User: The target is a bacterial protein with a polymerase nucleotidyl transferase domain: MHLSIAQARDALAALCRRHHIERLEVFGSAARGDDFKPQSDADLLVSFEPGYRVGLDEWDAARRDFEALLGRRVDLVQAGAVRNPFVLRQIERERELLYAA
The starting minibinder is: QKLSERVRRAFEIIAKYVDRNYGEYFDEEFLEEDGGELYRLLRKAESEGNFEKYFDEIVDLFERIINQ

This is the structural model for those sequences.
Amino acid sequence: MHLSIAQARDALAALCRRHHIERLEVFGSAARGDDFKPQSDADLLVSFEPGYRVGLDEWDAARRDFEALLGRRVDLVQAGAVRNPFVLRQIERERELLYAA
Amino acid sequence: QKLSERVRRAFEIIAKYVDRNYGEYFDEEFLEEDGGELYRLLRKAESEGNFEKYFDEIVDLFERIINQ
């Protein structure tokens, strides 16, 4: 995991609680840590609290708050909604836990 | 060019999500699901140049997907 992500764990946890997120993980270059450049997107995998219904506006607000915190673009992914088997395999290989409620 | 900021931003968010989570990988089962319908509707909106016409349906499909 890239150090800039690991050092942000406490602040990320605070944002997860604000946005009703029960689980946050990182994958992609930010998880691998060896090709994560200043212009790289941070790939985040989210699970919301059971029974919580997220709308498009809050989905985007959460993404923007993560972007402001990490100082880079964030790609927000709902694990239960991924159907591409190449992306699923990437997530399985690379996922690292950042926050769990 | 006359799209409201909300419509334009919504389509940017949803298109990025579709590209990341579905990409160009499709099978027959996918095409029958909400993800496949969302993909087809986004492509139709793009080809017609009329995102406002399809806005409500596209947002509804996206919200169903992210709450699964």
How does it sit?

Expert: Mainly on its first and fourth helices. Binder I13, I14, Y17, V59, F62 and I66 cover a hydrophobic patch formed by target V54, L56 and W59. Binder R6, R9 and E33 form salt bridges with target D57, D60 and R83, respectively. None of these binders has been made or tested, so all structures and outcomes are computed.

User: The first trial is R20→M. The arginine contacts target F27 and pairs with D43 and D75.

Expert: This is predicted to improve binding and becomes the working design. M20 rests against target D75 and V77, suggesting that nonpolar packing here outweighs the salt bridges.

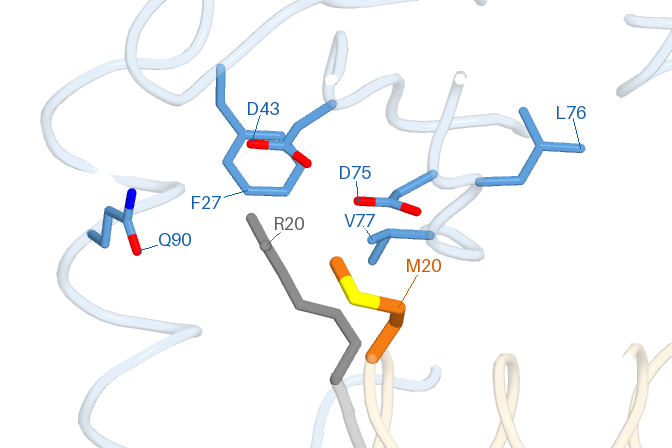
R20→M near target F27, D43, D75 and V77, with the old side chain gray, the new one orange and the target blue. These views use one predicted model apiece and draw its polar contacts as dashes; only those that persist from model to model count as bonds in the text.

User: What about I13→V/K16→R/I66→L? I13 touches target L56 and D60, K16 pairs with D75, and I66 meets V54, W59 and Q78.

Expert: The calculation strongly disfavors it. No reliable pose emerges, so contacts cannot identify the cause.

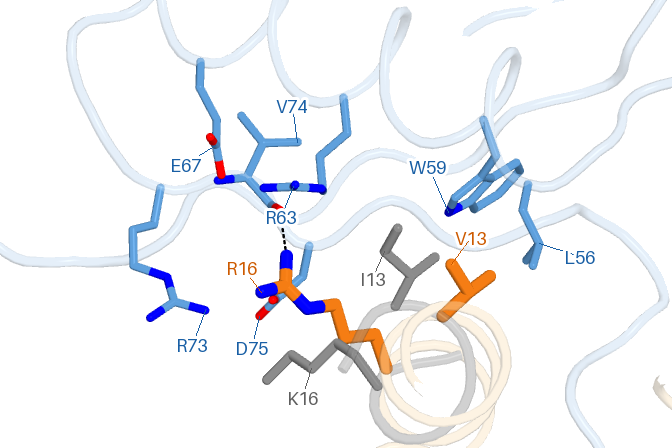
K16→R and I13→V with target L56, W59, E67 and D75.

User: And M20→K/E63→Q/I66→L? Besides the contacts of M20 and I66, this involves E63, which touches target G55 and hydrogen-bonds to the L56 backbone.

Expert: It is far inferior by the score, and its placement is uncertain. Putting charge back at position 20 may contribute, but that change is not isolated.

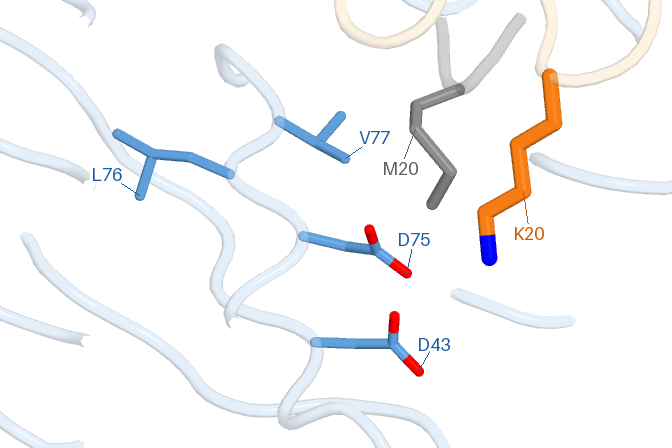
M20→K with target D43, D75 and V77.

User: Take I13→V alone, where isoleucine lies against target L56 and D60.

Expert: That is computed to be unfavorable. Valine keeps D60 but loses L56, probably because it is too short to reach.

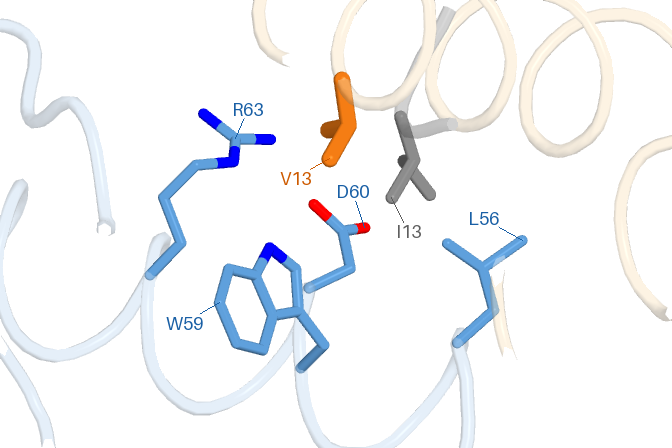
I13→V with target L56, W59 and D60.

User: Next is K16→R/E29→P/I66→D. K16 pairs with target D75, E29 grazes R83, and I66 covers V54 and W59.

Expert: It is predicted to impair binding severely, with no dependable pose. A carboxylate on the hydrophobic patch and a proline in a helix are both plausible liabilities.

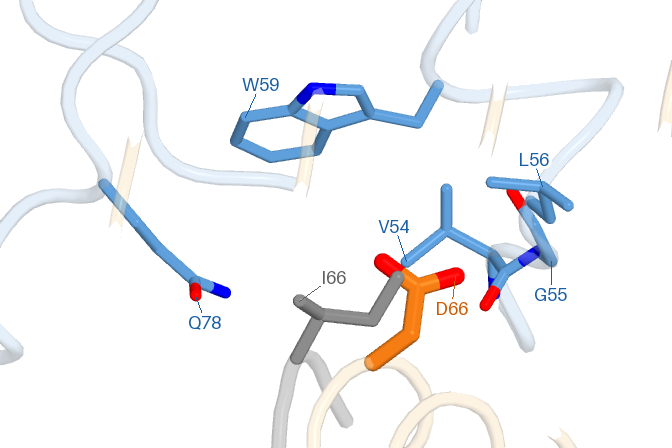
I66→D overlaid on the earlier pose, with target V54, W59 and Q78.

User: How about M20→Q/E29→R/N67→K? M20 meets target D75 and V77, E29 skims R83, and N67 touches R53 and bonds to the V54 backbone.

Expert: The modelled interface deteriorates sharply, leaving no trustworthy placement. The new positive charges might be repelled by target R83 and R53.

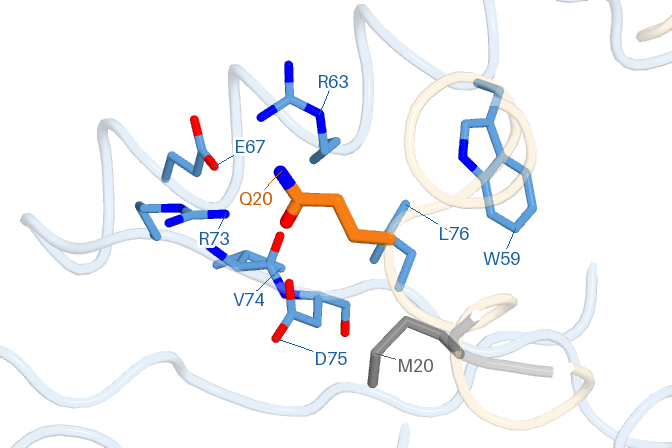
M20→Q overlaid on the earlier pose, with target V74, D75 and L76.

User: And K16→Q/M20→W/N21→Q? K16 and M20 meet target D75, and N21 shares a backbone hydrogen bond with R83.

Expert: The calculation disfavors it. Q16 hydrogen-bonds to target D75, W20 reaches F27, D43, V77 and V87, and Q21 meets A81 and V82. However, both N21's bond and binder F30's contact with R83 disappear, which may offset those gains.

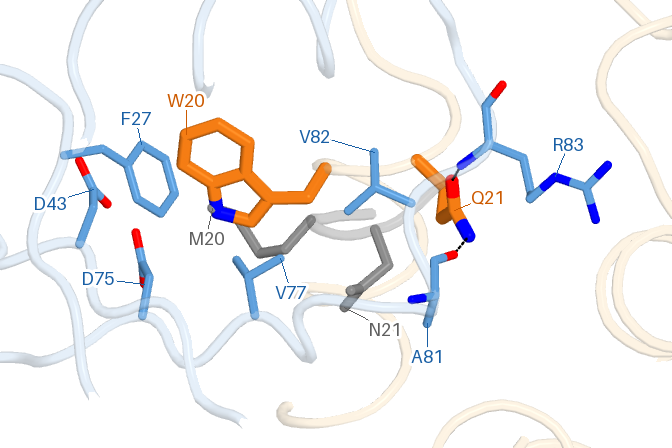
M20→W and N21→Q with target F27, V77, A81 and V82.

User: Consider K16→R/F51→K/I66→L. K16 pairs with target D75 near R73, F51 has no lasting contact, and I66 covers V54 and W59.

Expert: This is computed to be favorable and becomes the working design. R16 pairs with target E67 and bonds to the V74 backbone, despite nearby R63 and R73. L66 keeps the isoleucine's contacts and K51 stays off the interface. Arginine's reach could help, though no change can be credited alone.

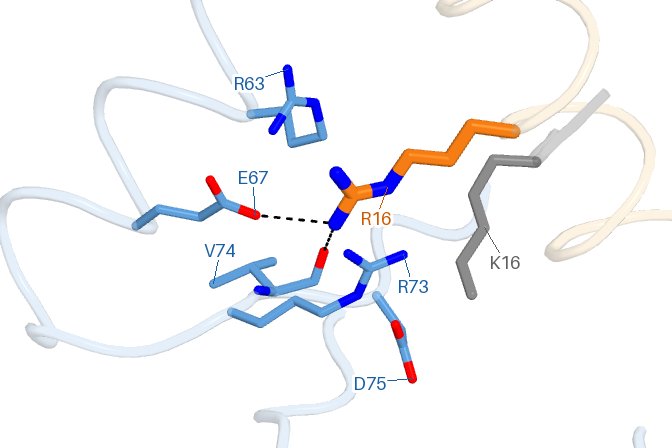
K16→R with target R63, E67, R73 and V74.

User: What of Y17→S/E29→D/L66→T? Y17 lies on target W59 and bonds to Q78, E29 brushes R83, and L66 covers V54 and W59.

Expert: The modelled interface deteriorates greatly. S17 and D29 make no stable contact, while T66 keeps the leucine's partners. Losing the aromatic ring against W59 is a likely cost.

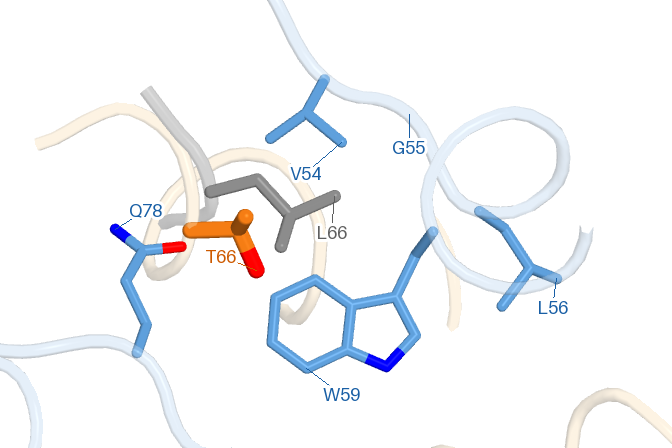
L66→T with target V54, W59 and Q78.

User: Now Y25→A/L66→M/N67→L. Y25 rests on target N84 and P85, L66 on V54 and W59, and N67 bonds to the V54 backbone.

Expert: This is strongly disfavored by the calculation. The binder shifts: A25 only grazes target F86, M66 leaves the patch, and L67 touches V54 and G55 without the hydrogen bond. Several anchors seem to loosen together.

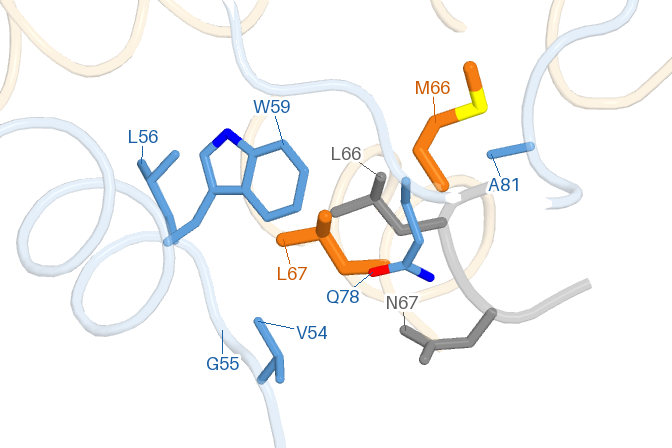
L66→M and N67→L near target V54, G55 and W59, with the old binder overlaid on the new pose.

User: And E5→R, where the glutamate has no persistent target contact?

Expert: The score is essentially unchanged, and the working design stays. R5 finds no partner either, so its charge probably matters little.

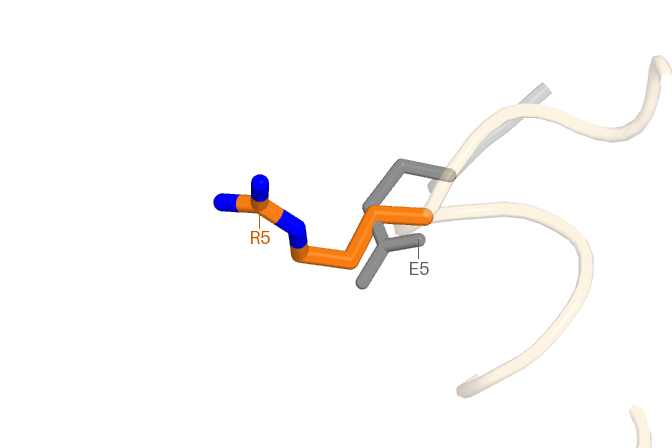
E5→R, with no target residue close enough to show.

User: Next, N21→Y/Y25→E/E63→K. N21 contacts target V77, Q78, A81 and R83, Y25 lies on N84 and P85, and E63 bonds to the L56 backbone.

Expert: It is predicted to impair binding greatly. Y21 adds contacts with target V82 and N84, but E25 loses its footing and K63 cannot accept the backbone hydrogen bond. Those losses may dominate.

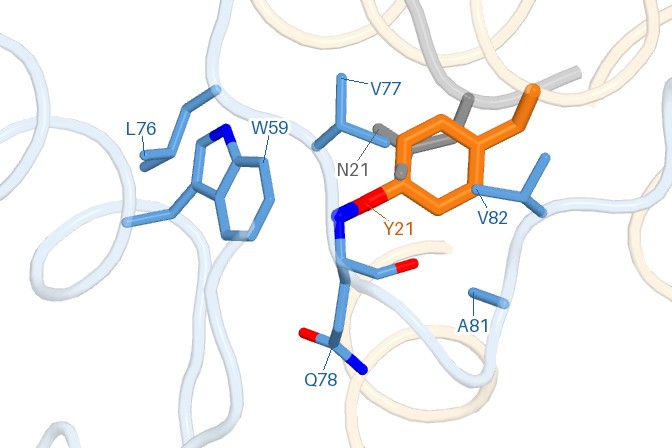
N21→Y with target V77, Q78, A81 and V82.

User: What about Q1→S/N21→H/N50→D? Of these, only N21 steadily touches the target, around V77, Q78, A81 and R83.

Expert: The modelled interface improves, and this becomes the working design. H21 keeps those contacts, adds target W59 and V82, and gains a backbone hydrogen bond with N84. Binder R16 also pairs with target D75. Since S1 and D50 remain off the interface, the histidine ring is the likeliest contributor, though it is not isolated.

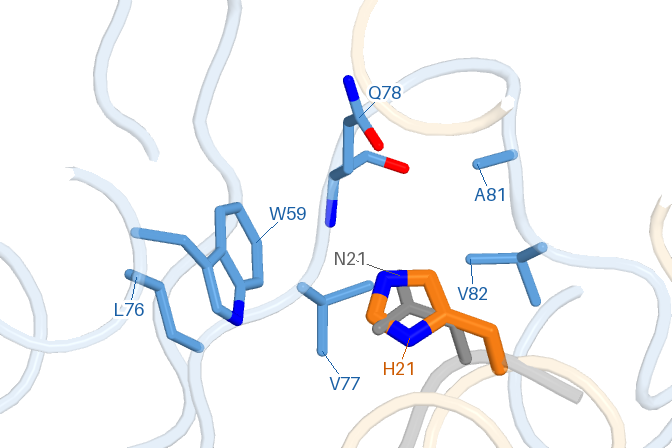
N21→H with target W59, V77, A81 and V82.

User: And N67→M? The asparagine touches target R53 and bonds to the V54 backbone.

Expert: Predicted binding is about level, so the change is not kept. M67 lies against target R53 and V54, perhaps making up in packing for the lost hydrogen bond.

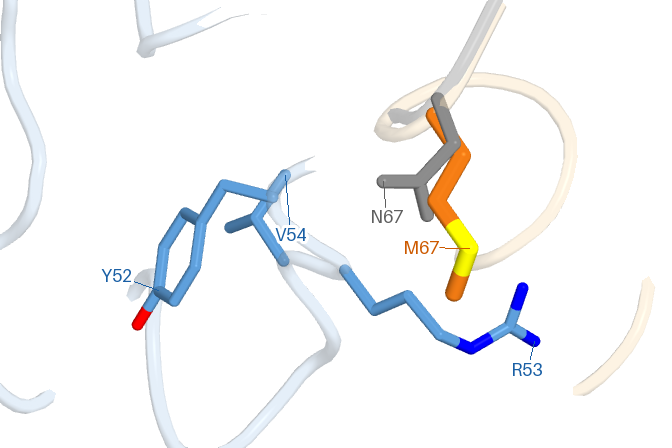
N67→M with target Y52, R53 and V54.

User: How does L66→Y fare? The leucine covers target V54 and W59, with its backbone bonded to Q78.

Expert: It is far inferior by the score. Y66 keeps these contacts and reaches target F48, while binder F30 loses target R83. The contacts hardly explain so large a drop, though the ring may be too bulky.

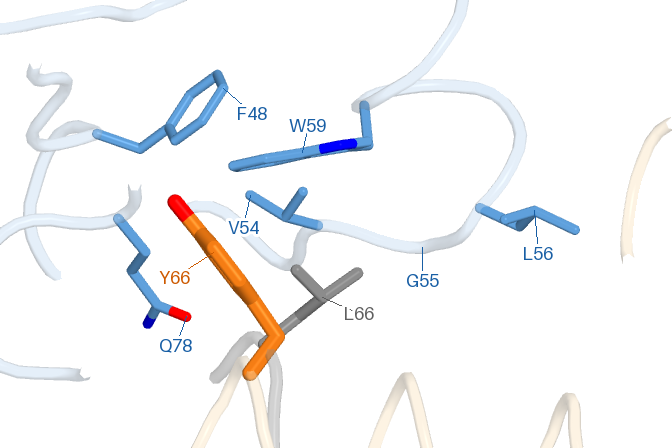
L66→Y with target F48, V54, W59 and Q78.

User: And H21→E? The histidine nestles among target W59, V77, Q78, A81 and V82.

Expert: This is computed to be unfavorable. E21 retains backbone hydrogen bonds but stops packing against target W59, A81 and V82. This largely nonpolar niche probably suits a neutral ring better than a carboxylate.

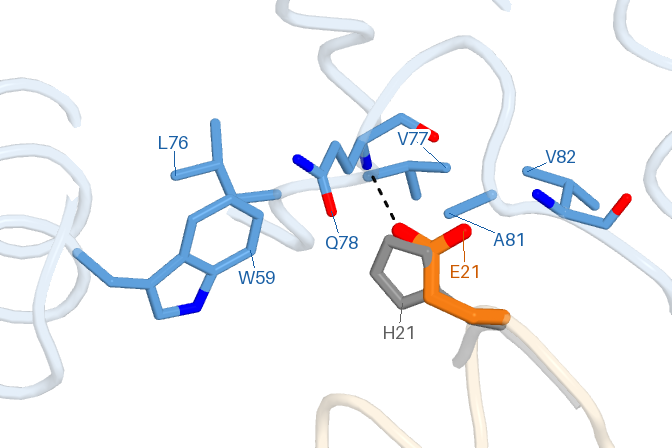
H21→E with target W59, V77, A81 and V82.

User: Consider I13→S/E29→M/V59→T. I13 and V59 both touch target L56, I13 also meets D60, and E29 has no regular partner.

Expert: The modelled interface deteriorates markedly. S13 bonds to target D60 but loses L56, T59 keeps L56, and M29 remains unengaged. Binder D27 and E33 also lose their salt bridges to target R83. As with valine, shortening position 13 probably contributes.

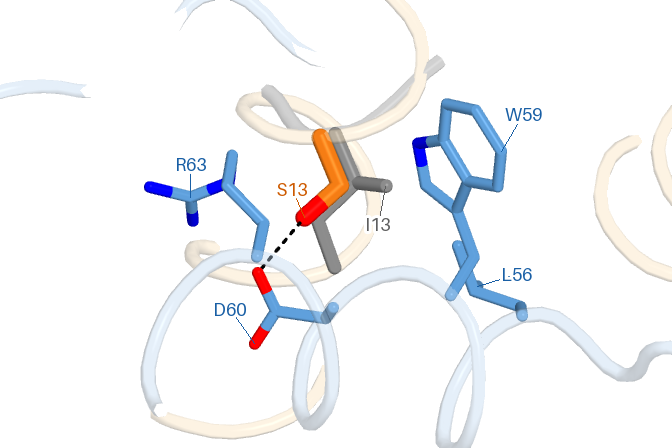
I13→S with target L56, W59 and D60.

User: What about R16→W? The arginine pairs with target E67 and D75 and bonds to the V74 backbone, close to R63 and R73.

Expert: The calculation is roughly neutral, and R16 stays. W16 packs against target D75 and L76, while binder E63 gains a salt bridge to target R53. Packing and relief of charge repulsion may balance the lost bonds.

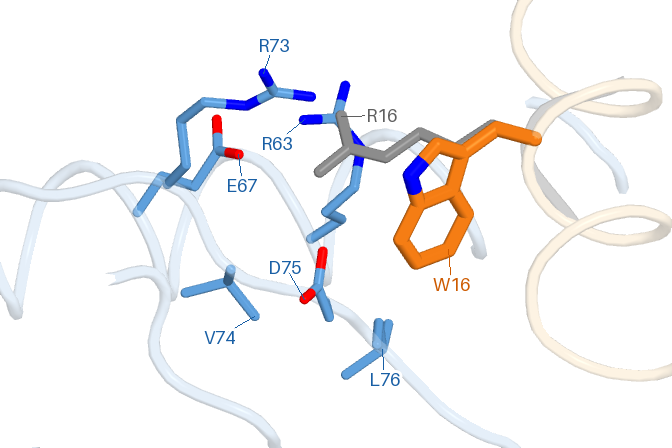
R16→W with target E67, D75 and L76.

User: Which design is best overall, and what does this target want?

Expert: The best carries Q1→S/K16→R/R20→M/N21→H/N50→D/F51→K/I66→L: SKLSERVRRAFEIIARYVDMHYGEYFDEEFLEEDGGELYRLLRKAESEGDKEKYFDEIVDLFERILNQ
It is far superior to the start by the score, with a confidently modelled interface.

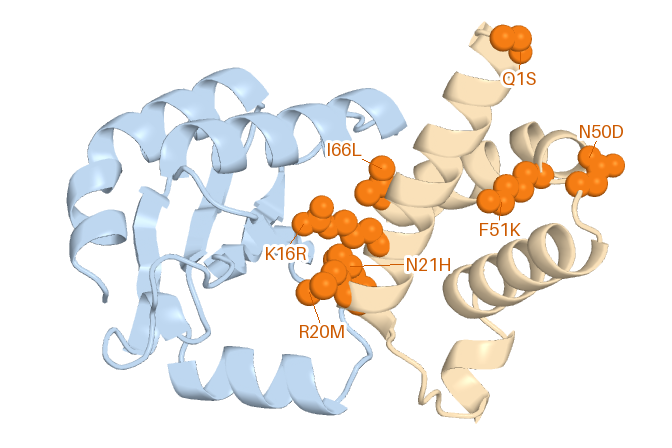
The final complex, with the target pale blue, the binder pale orange and the changed side chains as orange spheres.

The predictions favor well-fitted hydrophobic cover over target V54, L56 and W59, supplied by binder I13, I14, Y17, V59, F62 and L66. They favor methionine over arginine at binder position 20, beside target V77, and histidine at 21, where the backbone bonds to target R83 and N84.

Around this core, the best design keeps Y25, the hydrogen bond from E63 to the target L56 backbone, and salt bridges to target D57, D60 and R83, although their separate contributions are unknown. Binder position 16 accepts arginine or tryptophan, and 67 accepts asparagine or methionine.

The predictions argue against shortening position 13, placing glutamate at 21 or putting tyrosine at 66. More tentatively, they discourage removing the rings at 17 and 25. Extra contacts alone do not ensure better predicted binding.